# Reading substitutions in a nanobody against acylphosphatase

The target is an acylphosphatase from Alphaproteobacteria.

Target sequence: MKEIAYSIRVTGHVQGVAYRAWTRSEAQLLGVRGWVRNRGDGSVEALVAGPEDRVKEMVAAMSEGPGAARVTDVWTEPAEPANVPQGFKITG

Starting nanobody sequence: QLQLVESGGGLVQAGGSMRLSCAASGSGSKGPSGWHRQAPGKQRELVAAIRKEKALYDDSVKGRFTISRDNTKNTVYLQMNSLKVEDTAVYYCARIDYSDGYGWYWGQGTQVTVSS

Predicted structure:
């Protein structure tokens, strides 16, 4: 079974809108692992790993966000799946 | 609060079929749903998920399992065909409640045992 991982940065009105809680629940549904956190510049950062189709669906979901969010851009960068912890947690 | 109750599990011979049901009650949210399973000594793993109109499947069950939903009964199903001994596990349904802070909810689980 092949896994991929992405480091993800989401910009826009994405803090204070339940983005991280929503992200954790969507990740749990899709069976991807990693974490999500707020950044000091107002963006949300995440690290996600899992099977390719699930990770791609997770990125697509993060472009929509929860109903109160206004996502401007989603930036992704390949990451090493072996370095992504099990489970999915809000880290900051 | 959202409550989920699984049913339909039991003992089945390899090659057989079984349909699991997950009835939801409580909250009116119709958020994304899924099925996960956990075999003894293993981590819980995704089997199938349905988000909006799209279904996703673990590679080990593609072509054999089908997730579906009946919105009039607020029920999600997992049709399992061509069952293998390796499919033996406790199957849990799950749902995200968009009306309750995006809370993640599990049912209590239903045992599926596939004998050779």
């Amino acid at each position: 079974m092949k896994e991929i991982a992405y480091s993800i940065r989401v910009t826009g009105h994405v803090q204070g809108v339940a983005y991280r809680a929503w992200t954790r629940s969507e990740a749990q549904l899709l069976g991807v692992r990693g974490w999500v956190r707020n950044r000091g510049d107002g963006s949300v950062e995440a690290l996600v790993a899992g099977p390719e189709d699930r990770v791609k669906e997770m990125v697509a979901a993060m472009s929509e966000g929860p109903g109160a969010a206004r996502v401007t851009d989603v930036w992704t960068e390949p990451a090493e799946p072996a370095n992504v912890p099990q489970g999915f947690k809000i880290t900051g | 609060q959202l409550q989920l109750v699984e049913s339909g599990g039991g003992l089945v011979q390899a090659g057989g079929s079984m349909r699991l049901s997950c009835a939801a009650s409580g909250s009116g949210s119709k958020g994304p749903s899924g099925w996960h399973r956990q075999a003894p000594g293993k981590q819980r793993e995704l089997v199938a998920a349905i988000r909006k109109e799209k279904a996703l499947y673990d590679d080990s069950v593609k072509g054999r399992f089908t997730i579906s939903r009946d919105n009039t009964k607020n029920t999600v199903y997992l049709q399992m065909n061509s069952l293998k001994v390796e499919d033996t596990a406790v199957y849990y349904c799950a749902r995200i409640d968009y009306s309750d802070g995006y809370g993640w909810y599990w049912g209590q689980g239903t045992q599926v045992t596939v004998s050779s």

Every structure and binding outcome here is predicted from models of the complex, not measured.

## 1. Y98G

What does Y98G do to the binder's predicted affinity for the target?

Result: Nothing meaningful, and the starting design remains the running best. The binder's Tyr98, in CDR3, rests against target Trp22 and forms a hydrogen bond with target Glu26. Glycine has no side chain and keeps no lasting contact, so these interactions appear dispensable here, however useful they look.

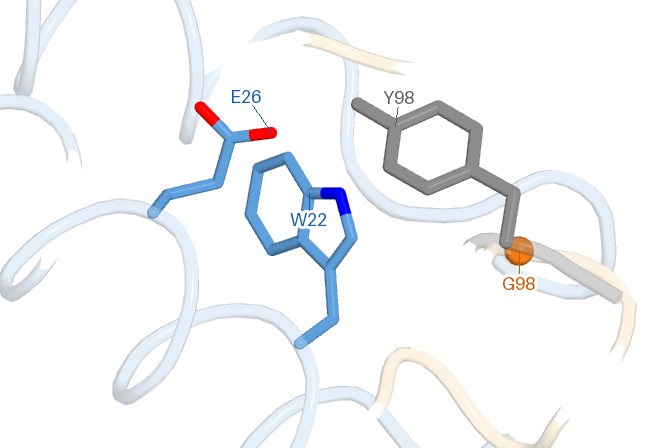
Y98G is shown with the old side chain in gray, the new residue in orange, and target Trp22 and Glu26 in blue. Dashes in these pictures mark polar contacts in a single prediction; the description keeps to bonds found in a majority of the models.

## 2. Y102G

Is the Y102G mutant predicted to be better, worse or tied?

Result: Far worse, and it is dropped. In CDR3, the binder's Tyr102 lies against target Ala18, Trp22 and Pro66, makes a backbone hydrogen bond to target Ser25, and hydrogen-bonds to the backbone of target Gly67. With glycine, the binder can no longer be placed reliably on the target, suggesting that the starting design depends on this tyrosine as an anchor.

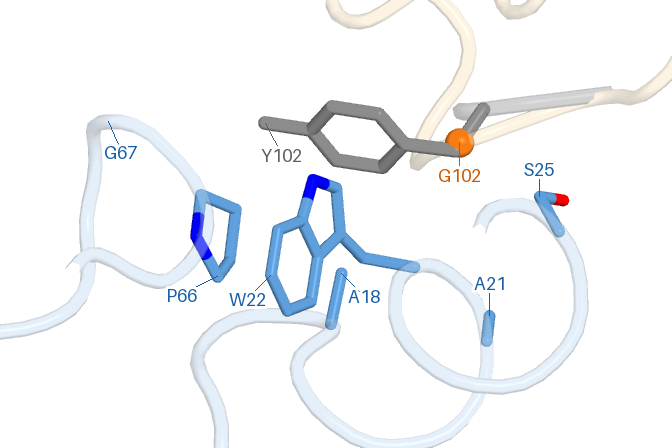
Y102G is shown with target Ala18, Ala21, Trp22, Ser25, Pro66 and Gly67.

## 3. Y102I

How does Y102I affect the binder's modelled recognition of the target?

Result: Recognition suffers greatly, so the binder keeps Tyr102. Again the model finds no convincing binding arrangement. Isoleucine is hydrophobic but lacks tyrosine's flat ring, reach and hydroxyl group, so a nonpolar side chain alone seems insufficient to hold this design in place.

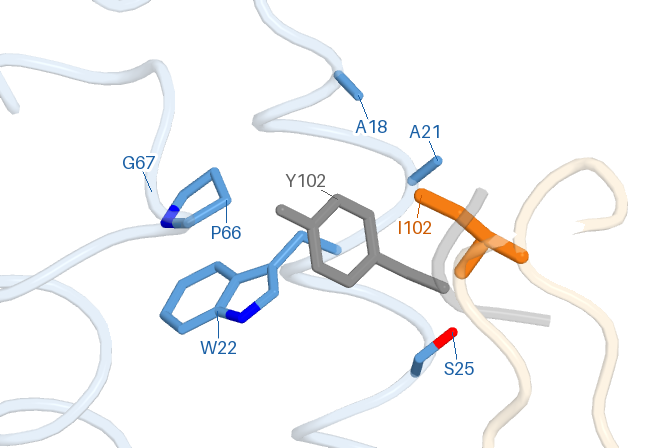
Y102I is shown with target Ala18, Ala21, Trp22, Ser25, Pro66 and Gly67.

## 4. R51W

What happens to predicted affinity with R51W?

Result: It falls, and the running best is unchanged. The binder's Arg51, in CDR2, forms salt bridges with target Glu26, Glu57 and Glu64 and leans on target Ala61. Tryptophan finds no stable partner, and the binder's Lys54 also stops nestling against target Glu57. A bulky neutral ring is probably a poor replacement for a positive charge among these acidic residues.

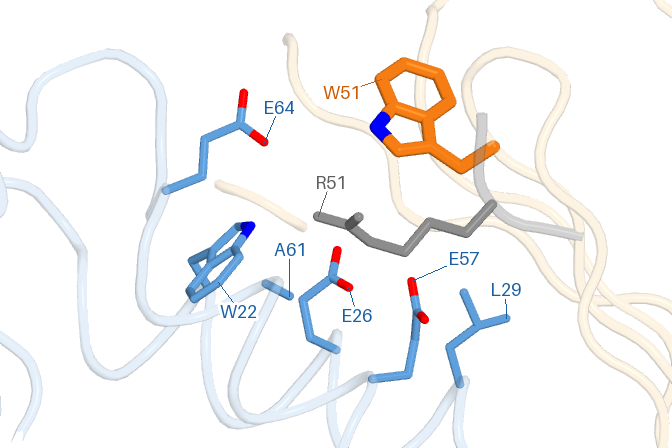
R51W is shown with target Trp22, Glu26, Leu29, Glu57, Ala61 and Glu64.

## 5. K52M

Which tag fits the prediction for K52M: better, worse or tie?

Result: Tie, so the binder keeps Lys52. Methionine gives up this CDR2 residue's salt bridge to target Glu64 and makes no persistent contact, while the binder's Arg51 settles against target Glu26. Either that bridge contributes little or the neighbour's adjustment makes up for it.

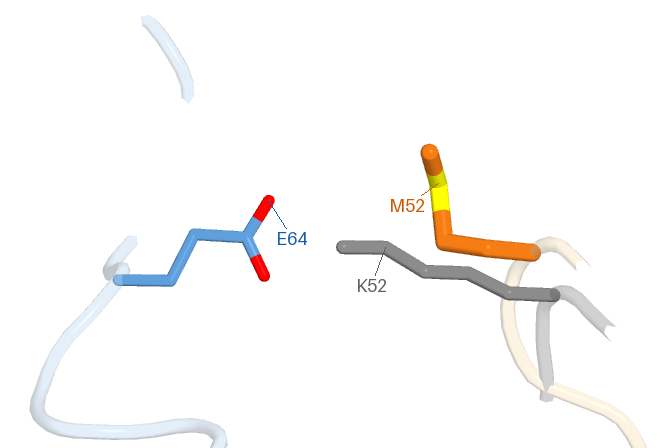
K52M is shown with target Glu64.

## 6. R51M

How well is the binder expected to recognise the target with R51M?

Result: Less well, and the substitution is set aside. Methionine only brushes target Glu26, Leu29, Leu30 and Glu57, with none of arginine's salt bridges. Since both a flexible neutral chain and an aromatic ring do worse, positive charge is probably what matters at binder position 51.

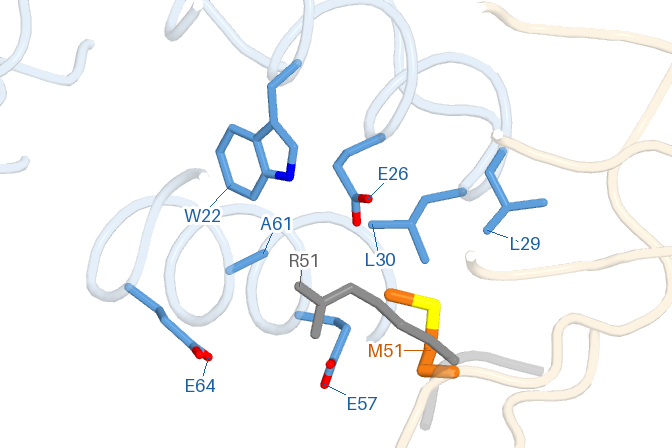
R51M is shown with target Trp22, Glu26, Leu29, Leu30, Glu57, Ala61 and Glu64.

## 7. I96V

What does I96V do to computed affinity?

Result: It raises it, and this mutant becomes the running best. The binder's Ile96, in CDR3, touches target Ser25, Glu26 and Leu29, whereas valine keeps only Ser25. Binder Tyr98 now presses against target Glu26, and binder Ala49 eases off target Leu29. The contacts do not clearly explain the gain, though a shorter side chain may let the loop sit more comfortably on the target helix.

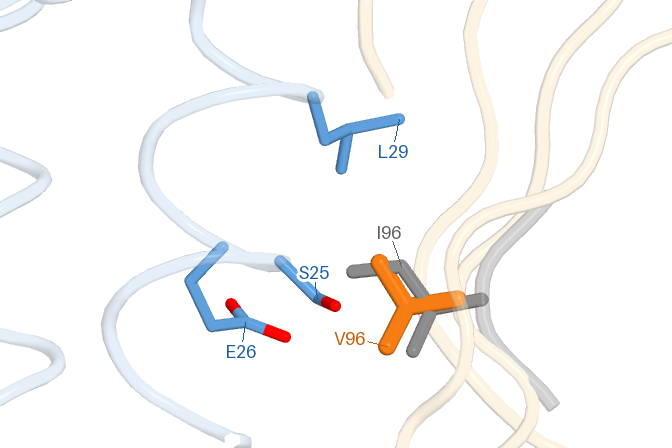
I96V is shown with target Ser25, Glu26 and Leu29.

## 8. P32L

Added to I96V, does P32L come out better, worse or tied in the predictions?

Result: Better, and the running best now carries both substitutions. In CDR1, the binder's Pro32 meets only target Leu29, while leucine reaches target Glu26, Leu29 and Leu30. The binder's His36, Ala94 and Val96 also close in on Leu29.

In exchange, binder Arg51 and Lys52 lose their salt bridges to target Glu64, and Arg51 leaves target Ala61. Covering the target's leucines more fully seems to be worth more than those interactions.

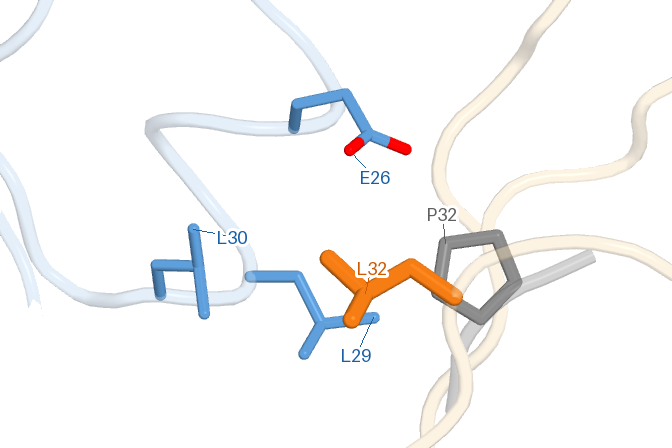
P32L is shown with target Glu26, Leu29 and Leu30.

## 9. L56N

What is the effect of L56N on predicted recognition?

Result: Recognition suffers, so the binder keeps Leu56 in CDR2. Both residues sit against target Glu57, and the mutant even regains the bridge from binder Lys52 to target Glu64 and brings binder Val96 against target Glu26. The contacts leave the decline unexplained, although a polar amide may be costlier than leucine to shield from water.

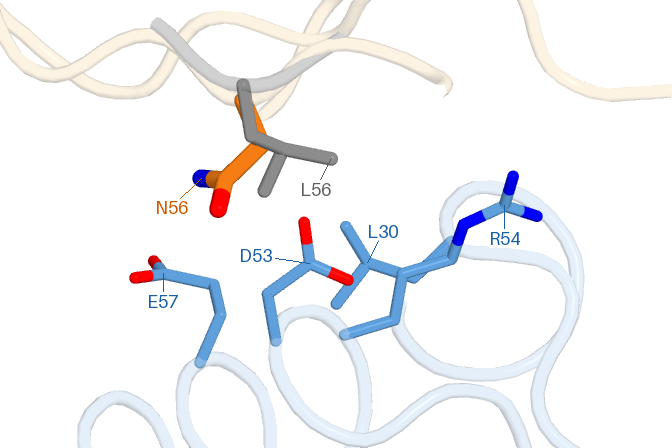
L56N is shown with target Leu30, Asp53, Arg54 and Glu57.

## 10. R95I

What does R95I do to the expected affinity?

Result: It lowers it, and the running best stands. At this CDR3 position, arginine and isoleucine both merely graze target Leu29. No change in contacts accounts for the loss, so the cause may lie within the nanobody itself.

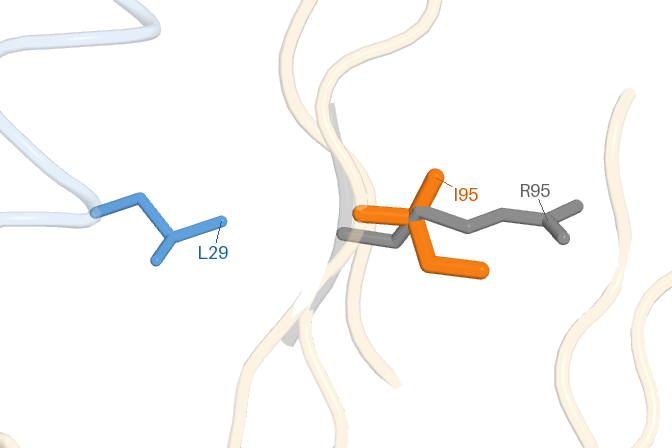
R95I is shown with target Leu29.

## 11. G101K

Better, worse or tie: what is the prediction for G101K?

Result: Worse, so the binder keeps Gly101 in CDR3. Like glycine, lysine hardly reaches target Ala21. Binder Tyr98 loses its hydrogen bond to target Glu26, while binder Arg51 regains target Ala61 and binder Lys52 bridges to target Glu64. These mixed changes give no clear cause, but glycine may permit a loop shape that lysine adopts less easily.

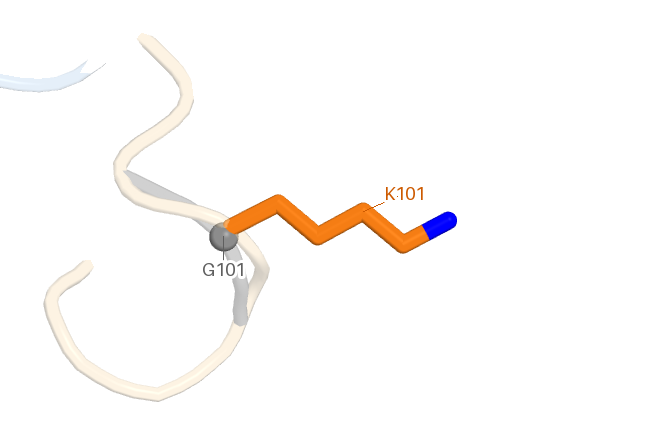
G101K is shown with no target residue near enough to be drawn.

## 12. G34V

How does modelled recognition respond to G34V?

Result: It suffers severely, and the mutant is dropped. The binder's Gly34, in CDR1, makes only glancing contact with target Leu29, yet with valine the model cannot settle on a dependable complex. Glycine probably leaves room that a branched side chain would fill, either where the target leucine sits or among the binder's own residues.

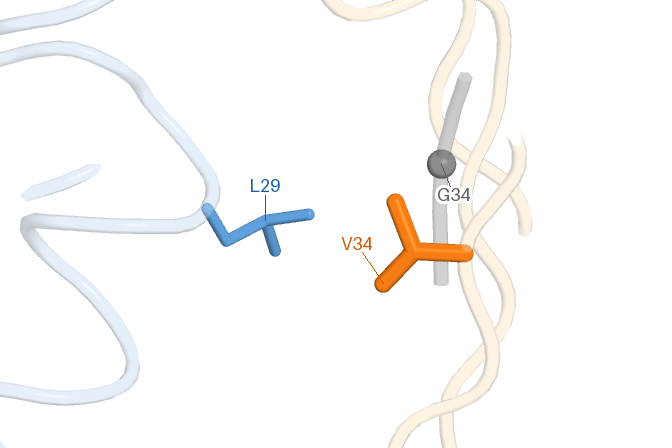
G34V is shown with target Leu29.

## 13. A49Y

What becomes of predicted affinity with A49Y?

Result: It drops sharply, so the binder keeps Ala49. This small CDR2 residue just skims target Leu29 and Leu30. Tyrosine presses on both and reaches target Glu57, with which it also forms a hydrogen bond.

Elsewhere, binder Leu32 loses target Leu30, binder Ala94 loses target Leu29, and binder Arg51 trades target Glu26 for Ala61 and Glu64, the last also bridged by binder Lys52. The large ring appears to gain its own contacts by displacing the surrounding interface.

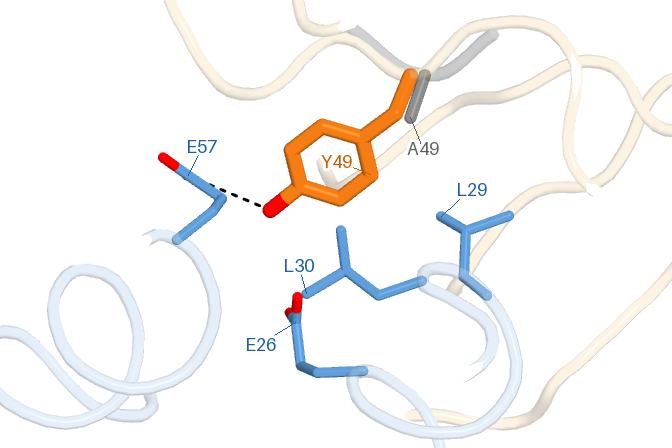
A49Y is shown with target Glu26, Leu29, Leu30 and Glu57.

## 14. L32D

Would you tag the computed outcome of L32D as better, worse or tie?

Result: Worse, and Leu32 stays in the binder. Aspartate gives up target Leu29 and Leu30 and puts a negative charge against target Glu26. Binder His36 and Ala94 also lose Leu29. The return of binder Arg51 to target Ala61, and of the Arg51 and Lys52 bridges to target Glu64, does not compensate. Charge repulsion and lost hydrophobic cover probably both contribute.

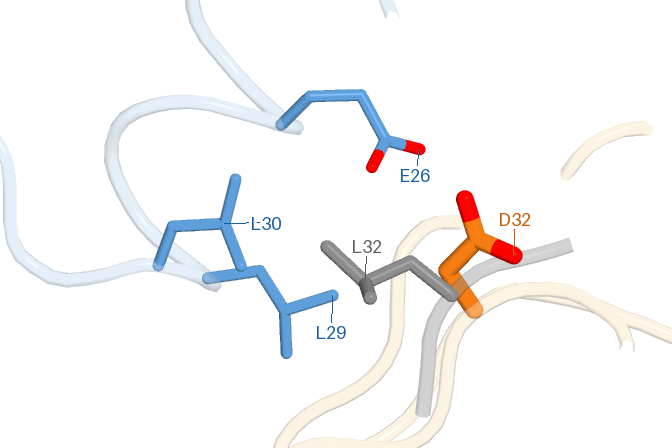
L32D is shown with target Glu26, Leu29 and Leu30.

## 15. Y102G

With I96V and P32L in place, how does Y102G affect predicted recognition?

Result: Recognition looks essentially the same, and the running best keeps Tyr102. Glycine holds none of the tyrosine's contacts. Binder Tyr98 gives up hydrogen bonds to target Trp22 and Glu26, and instead touches target Ala18 and bonds to the backbone of target Ala21.

The same substitution is very damaging in the starting design. A better fit around target Leu29 may now make the anchor less necessary, with Tyr98 partly filling in.

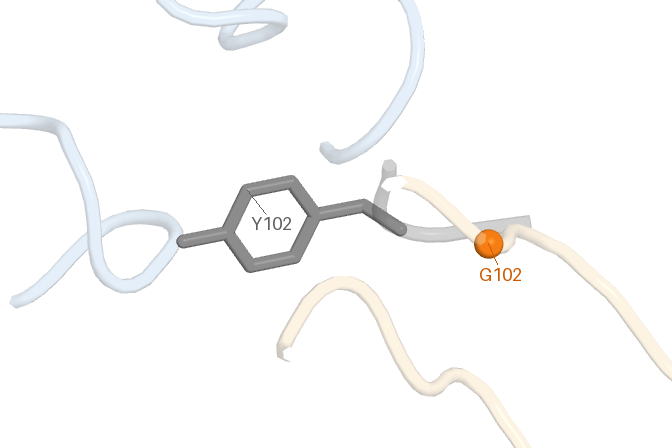
Y102G is shown with the old binder laid onto the new pose and no target residue near enough to be drawn.

## 16. L56H

What does L56H do to modelled affinity?

Result: It lowers it, and the substitution is not kept. Histidine stays against target Glu57, as leucine does, and adds a hydrogen bond to it, so the contacts do not explain the loss. With asparagine also worse, binder position 56 seems to prefer a nonpolar side chain, perhaps to lie along the carbon portion of the glutamate.

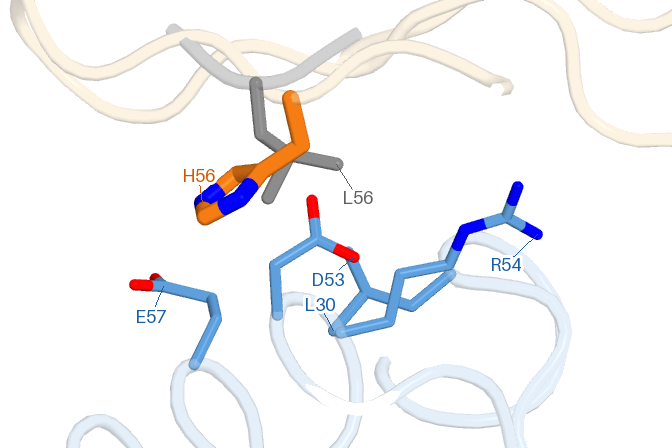
L56H is shown with target Leu30, Asp53, Arg54 and Glu57.

## 17. R95L

Is R95L expected to be better, worse or tied?

Result: Tied, so the binder retains Arg95. Leucine, like arginine, has only faint contact with target Leu29. The charge therefore seems unnecessary, and isoleucine's poorer showing may reflect its branching close to the backbone.

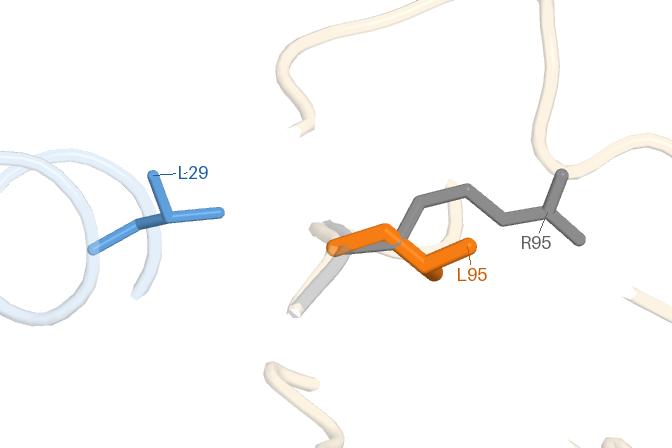
R95L is shown with target Leu29.

## 18. W104L

What does W104L mean for predicted recognition of the target?

Result: Recognition improves, and W104L joins I96V and P32L in the running best. Leucine at this CDR3 position keeps tryptophan's contacts with target Ser25, Gln28 and Leu29 and adds a backbone hydrogen bond to Ser25, although binder His36 no longer lies snugly on Leu29. The smaller side chain plausibly lets the backbone approach the helix more closely.

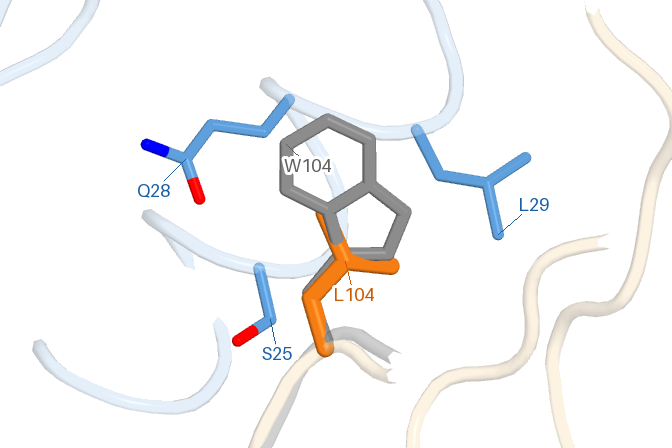
W104L is shown with target Ser25, Gln28 and Leu29.

## 19. Y102G

With W104L also present, what does Y102G do to predicted affinity?

Result: Affinity holds steady, and the running best is unchanged. Glycine keeps the backbone hydrogen bond to target Ser25 but loses the tyrosine's other contacts. Binder His36 returns to target Leu29, binder Arg51 swaps target Glu26 for Glu64 and Ala61, and binder Tyr98 loses its hydrogen bond to target Trp22. Again, the rest of the interface seems able to manage without the ring.

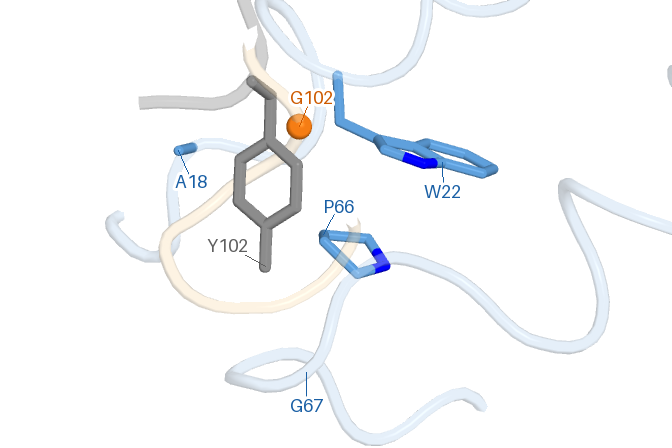
Y102G is shown with target Ala18, Trp22, Pro66 and Gly67.

## What this target wants from a binder

The best design overall carries P32L, I96V and W104L. It is predicted to bind far better than the starting nanobody, and its interface is modelled with confidence.

Final sequence: QLQLVESGGGLVQAGGSMRLSCAASGSGSKGLSGWHRQAPGKQRELVAAIRKEKALYDDSVKGRFTISRDNTKNTVYLQMNSLKVEDTAVYYCARVDYSDGYGLYWGQGTQVTVSS

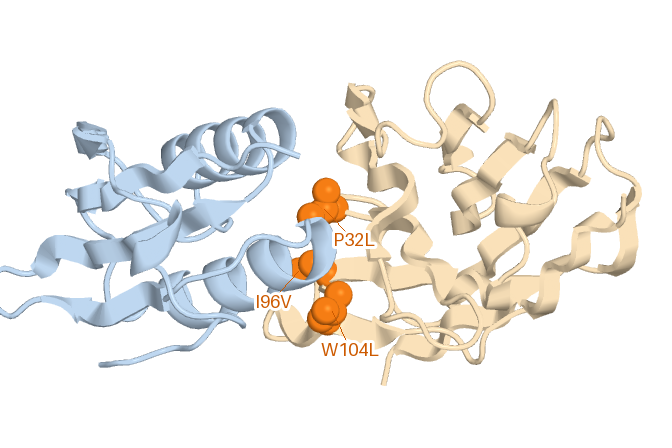
The whole final complex is shown with the target in pale blue, the binder in pale orange and the side chains that differ from the start as orange spheres.

The predictions favor a close hydrophobic fit along the target helix from Ser25 to Leu30. On the binder, this means leucine at 32 and 104 and valine at 96, supported by His36, Leu46 and Ala94. They also favor keeping binder Gly34 and Ala49 small, and Gly101 as glycine.

Beside that patch, they favor a positive Arg51 on the binder facing target Glu26 and Glu57, and a nonpolar Leu56 on the binder next to Glu57. Salt bridges from binder Lys54 to target Glu57 and from binder Asp58 to target Arg54 are present, though no mutant tests them directly. Binder Tyr102 matters greatly in the starting design and little once the fit elsewhere improves.

The predictions argue against bulk at binder positions 34 and 49, negative charge at 32, neutral residues at 51, polar residues at 56, isoleucine at 95 and lysine at 101. On this target, they tend to reward side chains of the right size more than added contacts.